# A helical minibinder at the surface of a PTS EIIB type-4 domain

The starting design was an 88-residue minibinder that laid its second and third helices against the target, a PTS EIIB type-4 domain-containing protein from candidate-phyla bacteria. All structures and binding outcomes described here were estimated by computation, and none was measured.

Target sequence: MFILRVDDRLIHGQVIAGWVRPLGIERLILSSDAIAPDEWLRKAYTLAVPDDISLAILTLDETIRSLGKGHPEKLMVVVESVADAKYLIDNGLGVEDLNLGCIGYREGRMEITPYIYLDADEMKLLVQIGRNGIKVEARALPNSPPVDVLAVIRSRQ

Starting binder sequence: GRRATESMEEMAEKLQERLEKLMEEAEDNEEVRERAQEAIEILQEMKRRVRERAERGMDVSYLRHLVQLFSSVIIERLKRVLRRARER

In silico complex, binder last:
């Protein structure tokens, strides 16, 4: 099981309680070029995530290199943006699905669901991801019915 | 924005008060006191970073959620350490 999640809140209580714990995720990767080089943020996340969860905080390139050596059976990778997800995918991160967790409102973003707002560039990136055979879905919880994000994007055009 | 910054600061202040109380309860456990002090220093730096970003009009959402996550786990982690030390 391998989950790639976009969440602009990164790692928060719902990620731990709603996804990591119920699915028995063995390794959690926070993949961020902004977070990984910041020693204070690394320490804060390390202290905030329960110590029985194997957390790694990596740059995007470190993530690619780390997963190129293989990974545990139950893995979750969290990125802060669609662009970062696209970068990982383009550089060989093999996933069947992309989970959009939370992408908040900003000027220039259009509502796709109550928790997912996308601008035109983000929509283009997601369409490209979908053309690679990857399902782009929003789910409240792992067992919730998915929202087909690409179908919603097409219906708004 | 400023409302989210004020709410986060209040949460951090309340957690700091709880950590200070835990330090008093754990006067005989240096490890717990050191970890609680470290947590307080992290909270103070979080407040500074949130204030600085908010003044620049930058997004603070991930920092607010980090404070919430930190608040939900750190007290119980430290209490567990203290309980185990006293059971010996």
């Amino acid at each position: 099981m391998f989950i790639l999640r976009v969440d602009d809140r990164l790692i928060h209580g719902q990620v731990i309680a709603g996804w990591v714990r119920p699915l028995g995720i063995e390794r959690l990767i926070l993949s961020s070029d902004a977070i990984a080089p910041d020693e204070w943020l690394r320490k804060a996340y390390t202290l905030a995530v329960p110590d029985d969860i194997s957390l790694a905080i990596l740059t995007l390139d470190e993530t690619i290199r780390s997963l190129g050596k293989g990974h545990p059976e139950k893995l979750m990778v969290v990125v802060e943006s669609v662009a970062d997800a696209k970068y990982l995918i383009d550089n060989g991160l093999g996933v069947e699905d992309l989970n959009l967790g939370c992408i908040g409102y900003r000027e220039g973003r259009m509502e796709i669901t109550p928790y997912i707002y996308l601008d035109a560039d983000e929509m283009k990136l997601l369409v490209q991801i979908g053309r690679n055979g990857i399902k782009v879905e929003a789910r409240a919880l792992p067992n919730s019915p998915p929202v087909d994000v690409l179908a919603v994007i097409r219906s708004r055009q | 924005g400023r409302r989210a910054t004020e709410s986060m600061e209040e949460m951090a202040e309340k957690l700091q008060e709880r950590l200070e109380k835990l330090m008093e309860e754990a006067e005989d456990n240096e490890e717990v006191r050191e970890r609680a002090q470290e947590a307080i220093e992290i909270l103070q730096e979080m407040k500074r970073r949130v204030r600085e970003r908010a003044e620049r009009g930058m997004d603070v959402s991930y920092l607010r959620h980090l404070v919430q996550l930190f608040s939900s786990v750190i007290i119980e982690r430290l209490k567990r350490v203290l309980r185990r030390a006293r059971e010996r």

Binder helix 2 covered the target's Trp40 and formed salt bridges with its Asp38 and Lys43. Helix 3 ran from the target's Arg9 to His12 loop, across a nonpolar patch of Ala44, Tyr45, Leu47 and Ala48, to Asp51. Each round made replacements in the binder, starting from the best design so far.

## Helix 2 and the surface around target Trp40

Round 1 changed Glu38 to Tyr, Glu45 to Trp and Leu66 to Phe, and predicted affinity decreased sharply. Glu38 had paired with target Lys43, Glu45 had rested on Trp40, and Leu66 had lain against Ala44 and Tyr45. The variant could not be placed reliably on the target, so its contacts were unknown. The aromatic rings may have been too bulky for these sites, and all were discarded.

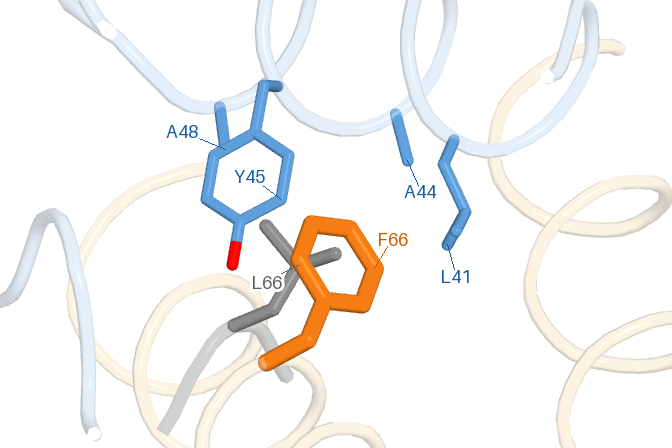
Binder Leu66 to Phe near target Ala44 and Tyr45, with the old side chain gray, the new one orange and target residues blue. Here and below, any dashes link polar atoms that lie close in one sampled model; the text goes by what most predictions agree on, which may be fewer bonds.

With Glu38 to Val and Arg49 to Ile, round 2 underperformed the starting design in silico. Val38 lost the salt bridge to target Lys43. Ile49 touched target Asp38 and Leu41 but could not pair with the aspartate as arginine had. The new nonpolar contacts apparently did not make up for the lost charge pairs, and the starting design stayed in place.

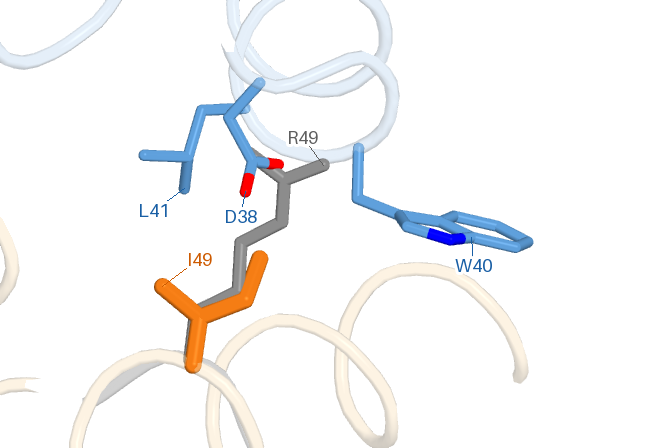
Binder Arg49 to Ile beside target Asp38, Trp40 and Leu41, with the old binder laid onto the new pose.

## Helix 3, from target Asp8 to Asp51

Round 3 combined Tyr62 to Gln with Phe70 to Leu, and predicted affinity increased. Tyr62 had leaned on target Arg9, Leu10, Ile35 and Leu41. Gln62 stayed against Arg9 and Leu10, and its amide added a hydrogen bond to the backbone of Asp8. Leu70 covered target Leu47 and Ala48, as phenylalanine had.

Elsewhere, binder Ile74 reached target Leu47, while Glu38 lost its salt bridge to Lys43. The smaller side chains may have let helix 3 settle more closely, although their effects could not be separated. Both were carried forward.

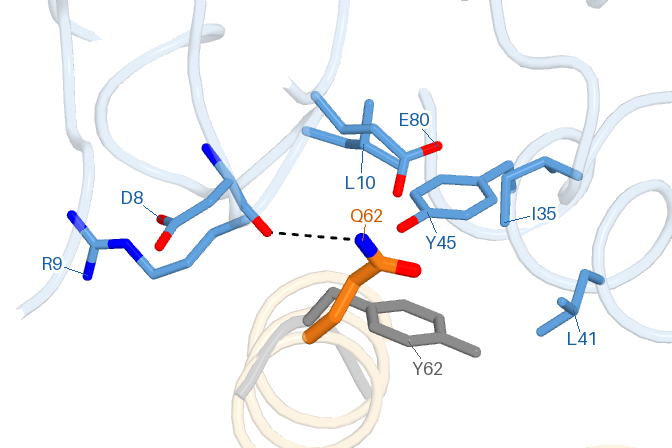
Binder Tyr62 to Gln among target residues including Asp8, Arg9, Leu10, Ile35 and Leu41.

Met46 to Leu, Ile74 to Val and Arg77 to Lys followed in round 4, which outperformed the best design so far in silico. Met46 had contacted target Trp40 and Leu41, whereas Leu46 only grazed Leu41 and Ala44. Val74 remained on target Leu47. Lys77 gave up arginine's contact with target Pro50 but kept the salt bridge to Asp51 and the hydrogen bonds to the Leu47 and Val49 backbone. These contacts did not clearly explain the gain. All three replacements were retained.

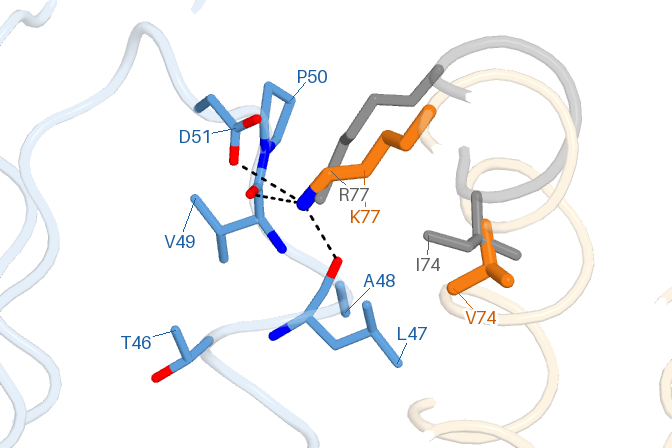
Binder Arg77 to Lys and Ile74 to Val beside the target segment from Thr46 to Asp51.

Round 5 introduced His65 to Leu, Leu66 to Met and Leu69 to Lys, a set expected to reduce affinity greatly. Leu65 lost histidine's hydrogen bond to target Arg9, while Met66 stayed on Ala44 and Tyr45. Lys69 hydrogen-bonded to the backbone of target Arg9 and Ile11, in place of leucine's packing against Ile11, His12 and Ala48. A charge in this largely nonpolar site was a plausible cost, and the set was dropped.

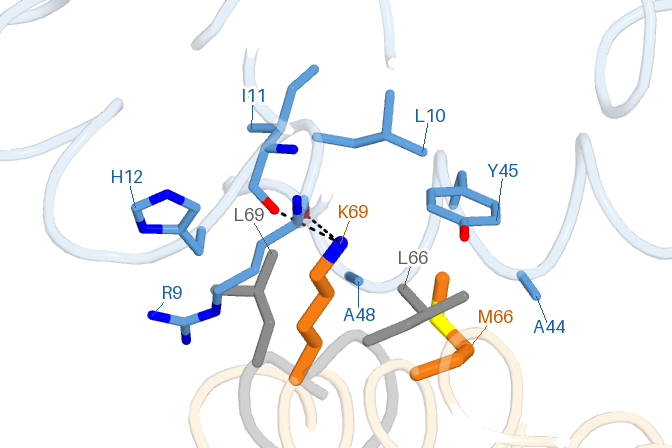
Binder Leu69 to Lys and Leu66 to Met near target Arg9, Ile11, His12, Ala44, Tyr45 and Ala48.

## The rim of the interface and positions beyond it

In round 6, Glu38 to Tyr and Met58 to Ile left predicted affinity about the same. Tyr38 lay against target Lys43, which the glutamate had by then only brushed. Position 58, in a binder loop, had no lasting target contact with either side chain. Neither replacement was kept.

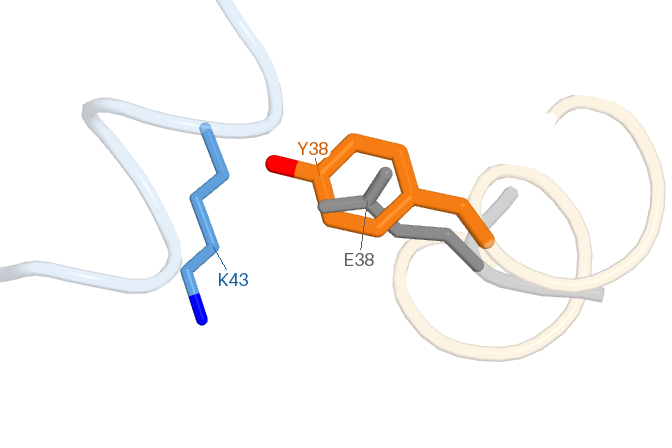
Binder Glu38 to Tyr beside target Lys43.

Round 7 paired Ala39 to Asp with Met58 to Ile and performed on a par with the best design so far in silico. Asp39 met target Leu47 more fully than alanine had, but a carboxylate probably gains little from a leucine neighbor. Ile58 again stayed off the target, and the pair was not adopted.

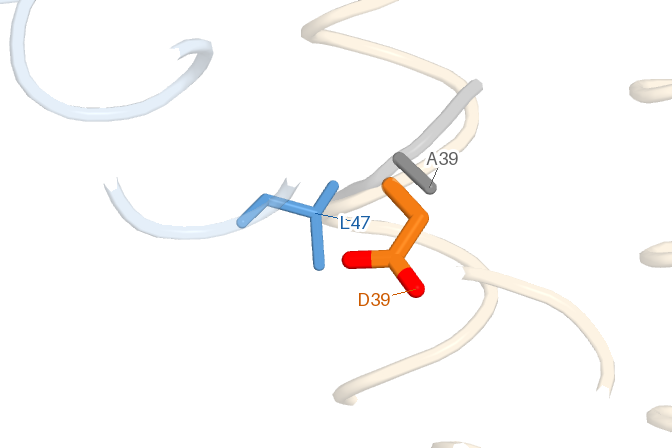
Binder Ala39 to Asp beside target Leu47.

Leu22 to Val, made with Met58 to Ile in round 8, was expected to leave affinity essentially unchanged. Position 22 lay in binder helix 1, and neither site engaged the target steadily before or after. The round 4 design remained the best so far.

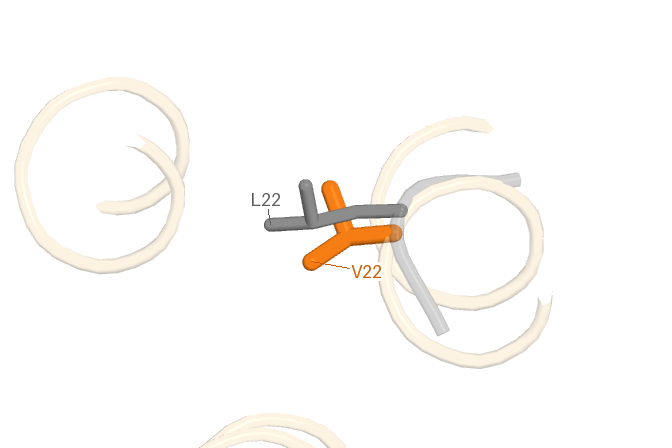
Binder Leu22 to Val, with no target residue close enough to be drawn.

## The central face and the contacts around target Asp38

Round 9 changed Gln62 to Leu, Leu66 to Met and Leu70 to Asp, and the variant underperformed by a wide margin in silico. Leu62 lost the hydrogen bond to target Asp8 and only skimmed Leu41. Met66 and Asp70 no longer held the nonpolar patch, and binder Leu69 came away from target Ile11 and His12. Since Met66 had kept its contacts in round 5, the lost amide or the new charge seemed the likelier cause of this disruption. The variant was discarded.

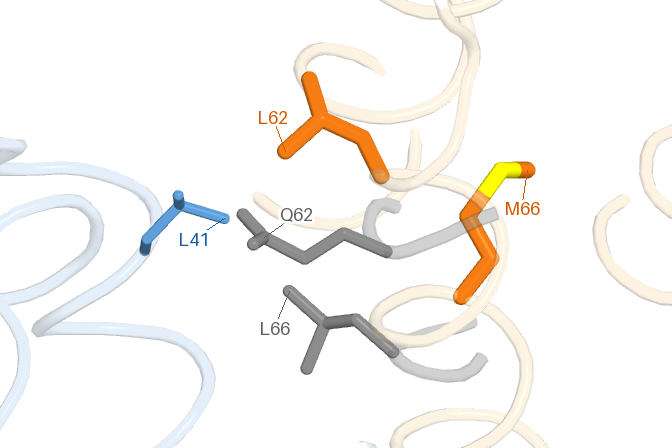
Binder Gln62 to Leu and Leu66 to Met near target Leu41, with the old binder laid onto the new pose.

After Glu38 to Lys, Leu46 to Lys and Gln62 to Leu in round 10, predicted affinity fell steeply. No dependable bound arrangement emerged, and nothing was retained. Judging from the earlier contacts, Lys38 would have faced the like charge of target Lys43, Lys46 would have sat by nonpolar Leu41 and Ala44, and Leu62 could not have hydrogen-bonded to Asp8.

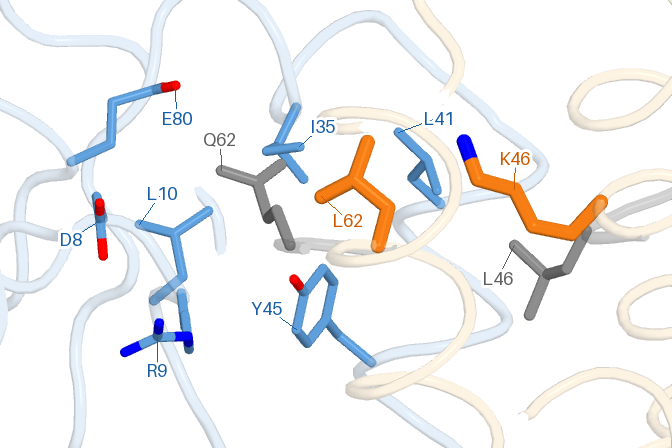
Binder Gln62 to Leu and Leu46 to Lys near target Asp8, Arg9, Leu10 and Leu41, with the variant laid onto the earlier design's pose.

Round 11 tested Glu41 to Asp with Arg49 to Phe, which together were expected to reduce affinity substantially. Binder Asp41 touched target Trp40, as glutamate had. Phe49 settled against target Trp40 and Leu41 at the expense of the salt bridge to Asp38. As in round 2, nonpolar contact appeared to be a poor substitute for that charge pair, and the replacements were dropped.

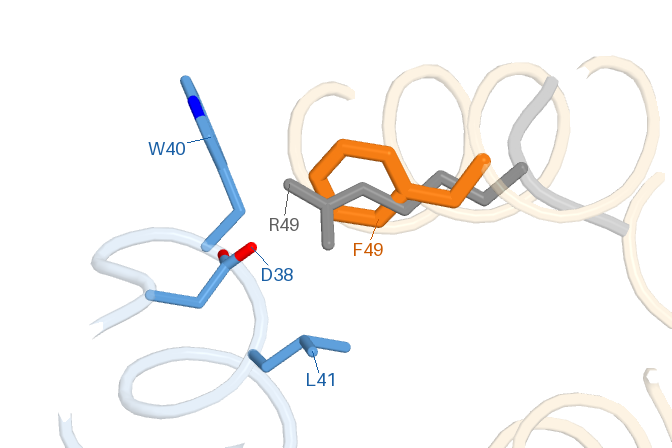
Binder Arg49 to Phe beside target Asp38, Trp40 and Leu41.

## The flanks at target Lys43 and the Arg9 loop

Glu38 to Met and Ser61 to Gln made little difference to predicted affinity in round 12. Met38, like glutamate, only brushed target Lys43, and Gln61 lost serine's marginal contact with Arg9. Neither position seemed to contribute much, and neither change was kept.

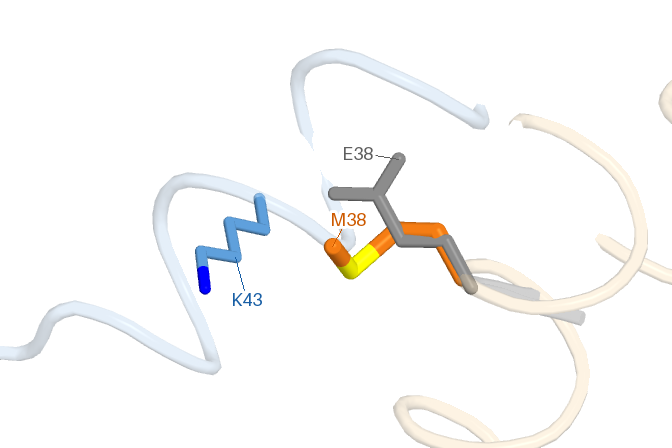
Binder Glu38 to Met beside target Lys43.

Round 13, with Glu45 to Gln and Leu69 to Thr, roughly matched the best design so far in silico. Gln45 preserved the contact with target Trp40. The shorter Thr69 lightly touched target Ile11, His12, Gly13 and Ala48, in a site that leucine had filled more fully. A small, uncharged side chain thus appeared tolerable there, although the variant was not adopted.

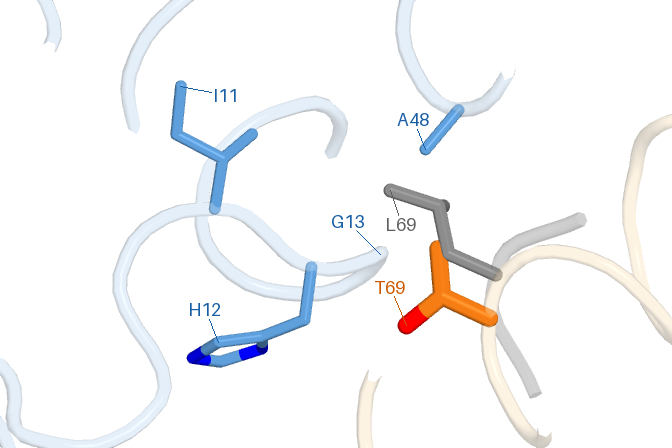
Binder Leu69 to Thr near target Ile11, His12, Gly13 and Ala48.

In round 14, Ser61 to Asp and Leu63 to Tyr produced no clear change in predicted affinity. Asp61 turned a slight contact with target Arg9 into a salt bridge, and Tyr63 rested on Leu41, which leucine had scarcely reached. The contacts did not explain why these additions brought no benefit. Both were set aside.

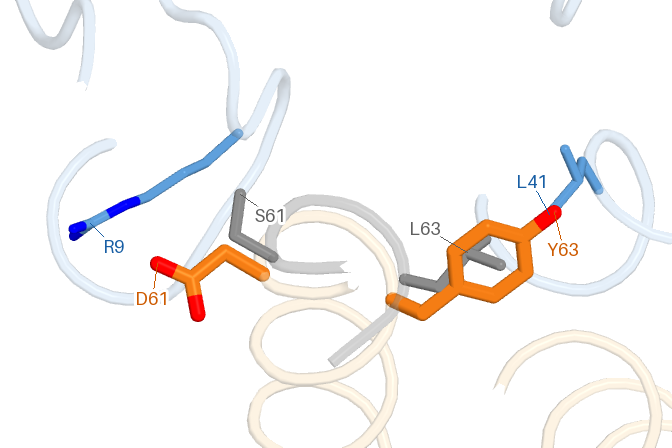
Binder Leu63 to Tyr and Ser61 to Asp beside target Leu41 and Arg9.

## The acidic target residues and the nonpolar patch

Round 15 brought together Glu45 to Val, Arg49 to Leu and Leu66 to Tyr, and predicted affinity decreased greatly. The complex could not be modelled with confidence, and the variant was rejected. Leu49 could not have kept the salt bridge to target Asp38, and Val45 altered a contact with Trp40. Like phenylalanine in round 1, Tyr66 may have crowded target Ala44 and Tyr45.

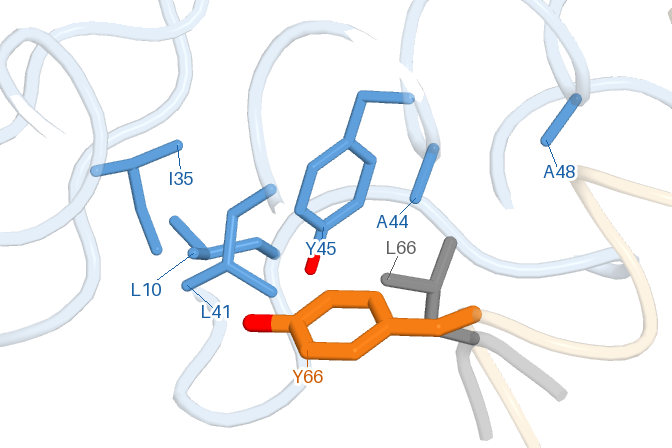
Binder Leu66 to Tyr near target Leu41, Ala44, Tyr45 and Ala48, with the variant laid onto the earlier design's pose.

Arg49 to Tyr and Lys77 to Ser, in round 16, strongly underperformed in silico. Tyr49 contacted target Leu41 and exchanged the salt bridge to Asp38 for a hydrogen bond. Ser77 lost lysine's links to target Asp51 and the backbone of Leu47 and Val49. Removing positive charges at both ends of the interface probably accounted for the decline, and neither replacement was carried forward.

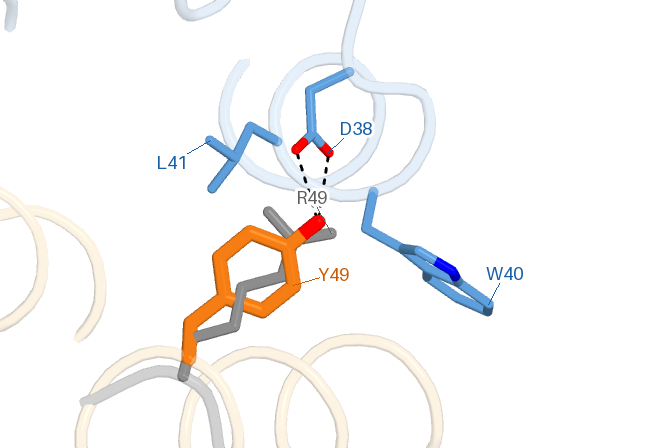
Binder Arg49 to Tyr beside target Asp38, Trp40 and Leu41.

Round 17 changed Glu38 to Gln, Leu69 to Glu and Leu70 to Ser, a combination expected to reduce affinity. Gln38 lost a faint contact with target Lys43. Glu69 stayed on target His12 and gained a salt bridge to Arg9 and a hydrogen bond to the Gly13 backbone, but left Ile11 and Ala48. Ser70 only grazed the patch that leucine had covered. The new polar bonds apparently did not repay the lost nonpolar packing, and the variant was dropped.

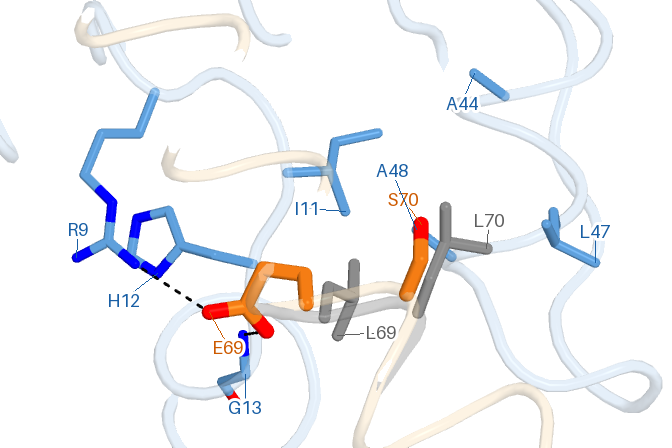
Binder Leu69 to Glu and Leu70 to Ser near target Arg9, His12, Gly13, Leu47 and Ala48.

## The interface as a whole

The best design overall came from round 4 and carried Met46 to Leu, Tyr62 to Gln, Phe70 to Leu, Ile74 to Val and Arg77 to Lys. It far outperformed the starting design in silico, and its interface was predicted with confidence.

Final binder sequence: GRRATESMEEMAEKLQERLEKLMEEAEDNEEVRERAQEAIEILQELKRRVRERAERGMDVSQLRHLVQLLSSVVIEKLKRVLRRARER

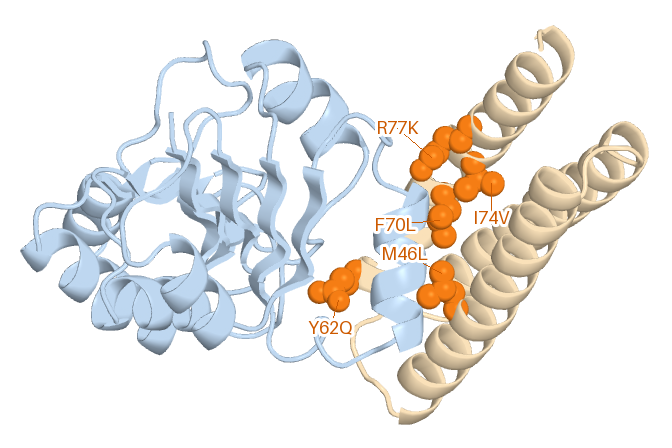
The final complex, with the target pale blue, the binder pale orange and the side chains that differ from the start as orange spheres.

The predictions favored an aliphatic center bordered by polar anchors, although replacements were always made in groups, so the role of each position remains an inference. On binder helix 3, Leu66, Leu69, Leu70, Val73 and Val74 covered the target's Ile11, Ala44, Tyr45, Leu47 and Ala48. On helix 2, Glu41, Ile42 and Glu45 lay against target Trp40. The favored anchors were long, positively charged side chains at binder positions 49 and 77, facing target Asp38 and Asp51, and hydrogen-bonding side chains at 62 and 65, where glutamine met the Asp8 backbone and histidine met Arg9.

The predictions disfavored variants that removed these anchors, put an aromatic ring or methionine at binder position 66, or introduced charge at 46, 69 or 70. Positions 22, 38, 39, 58, 61 and 63 tolerated change, but added contacts along the rim did not increase predicted affinity.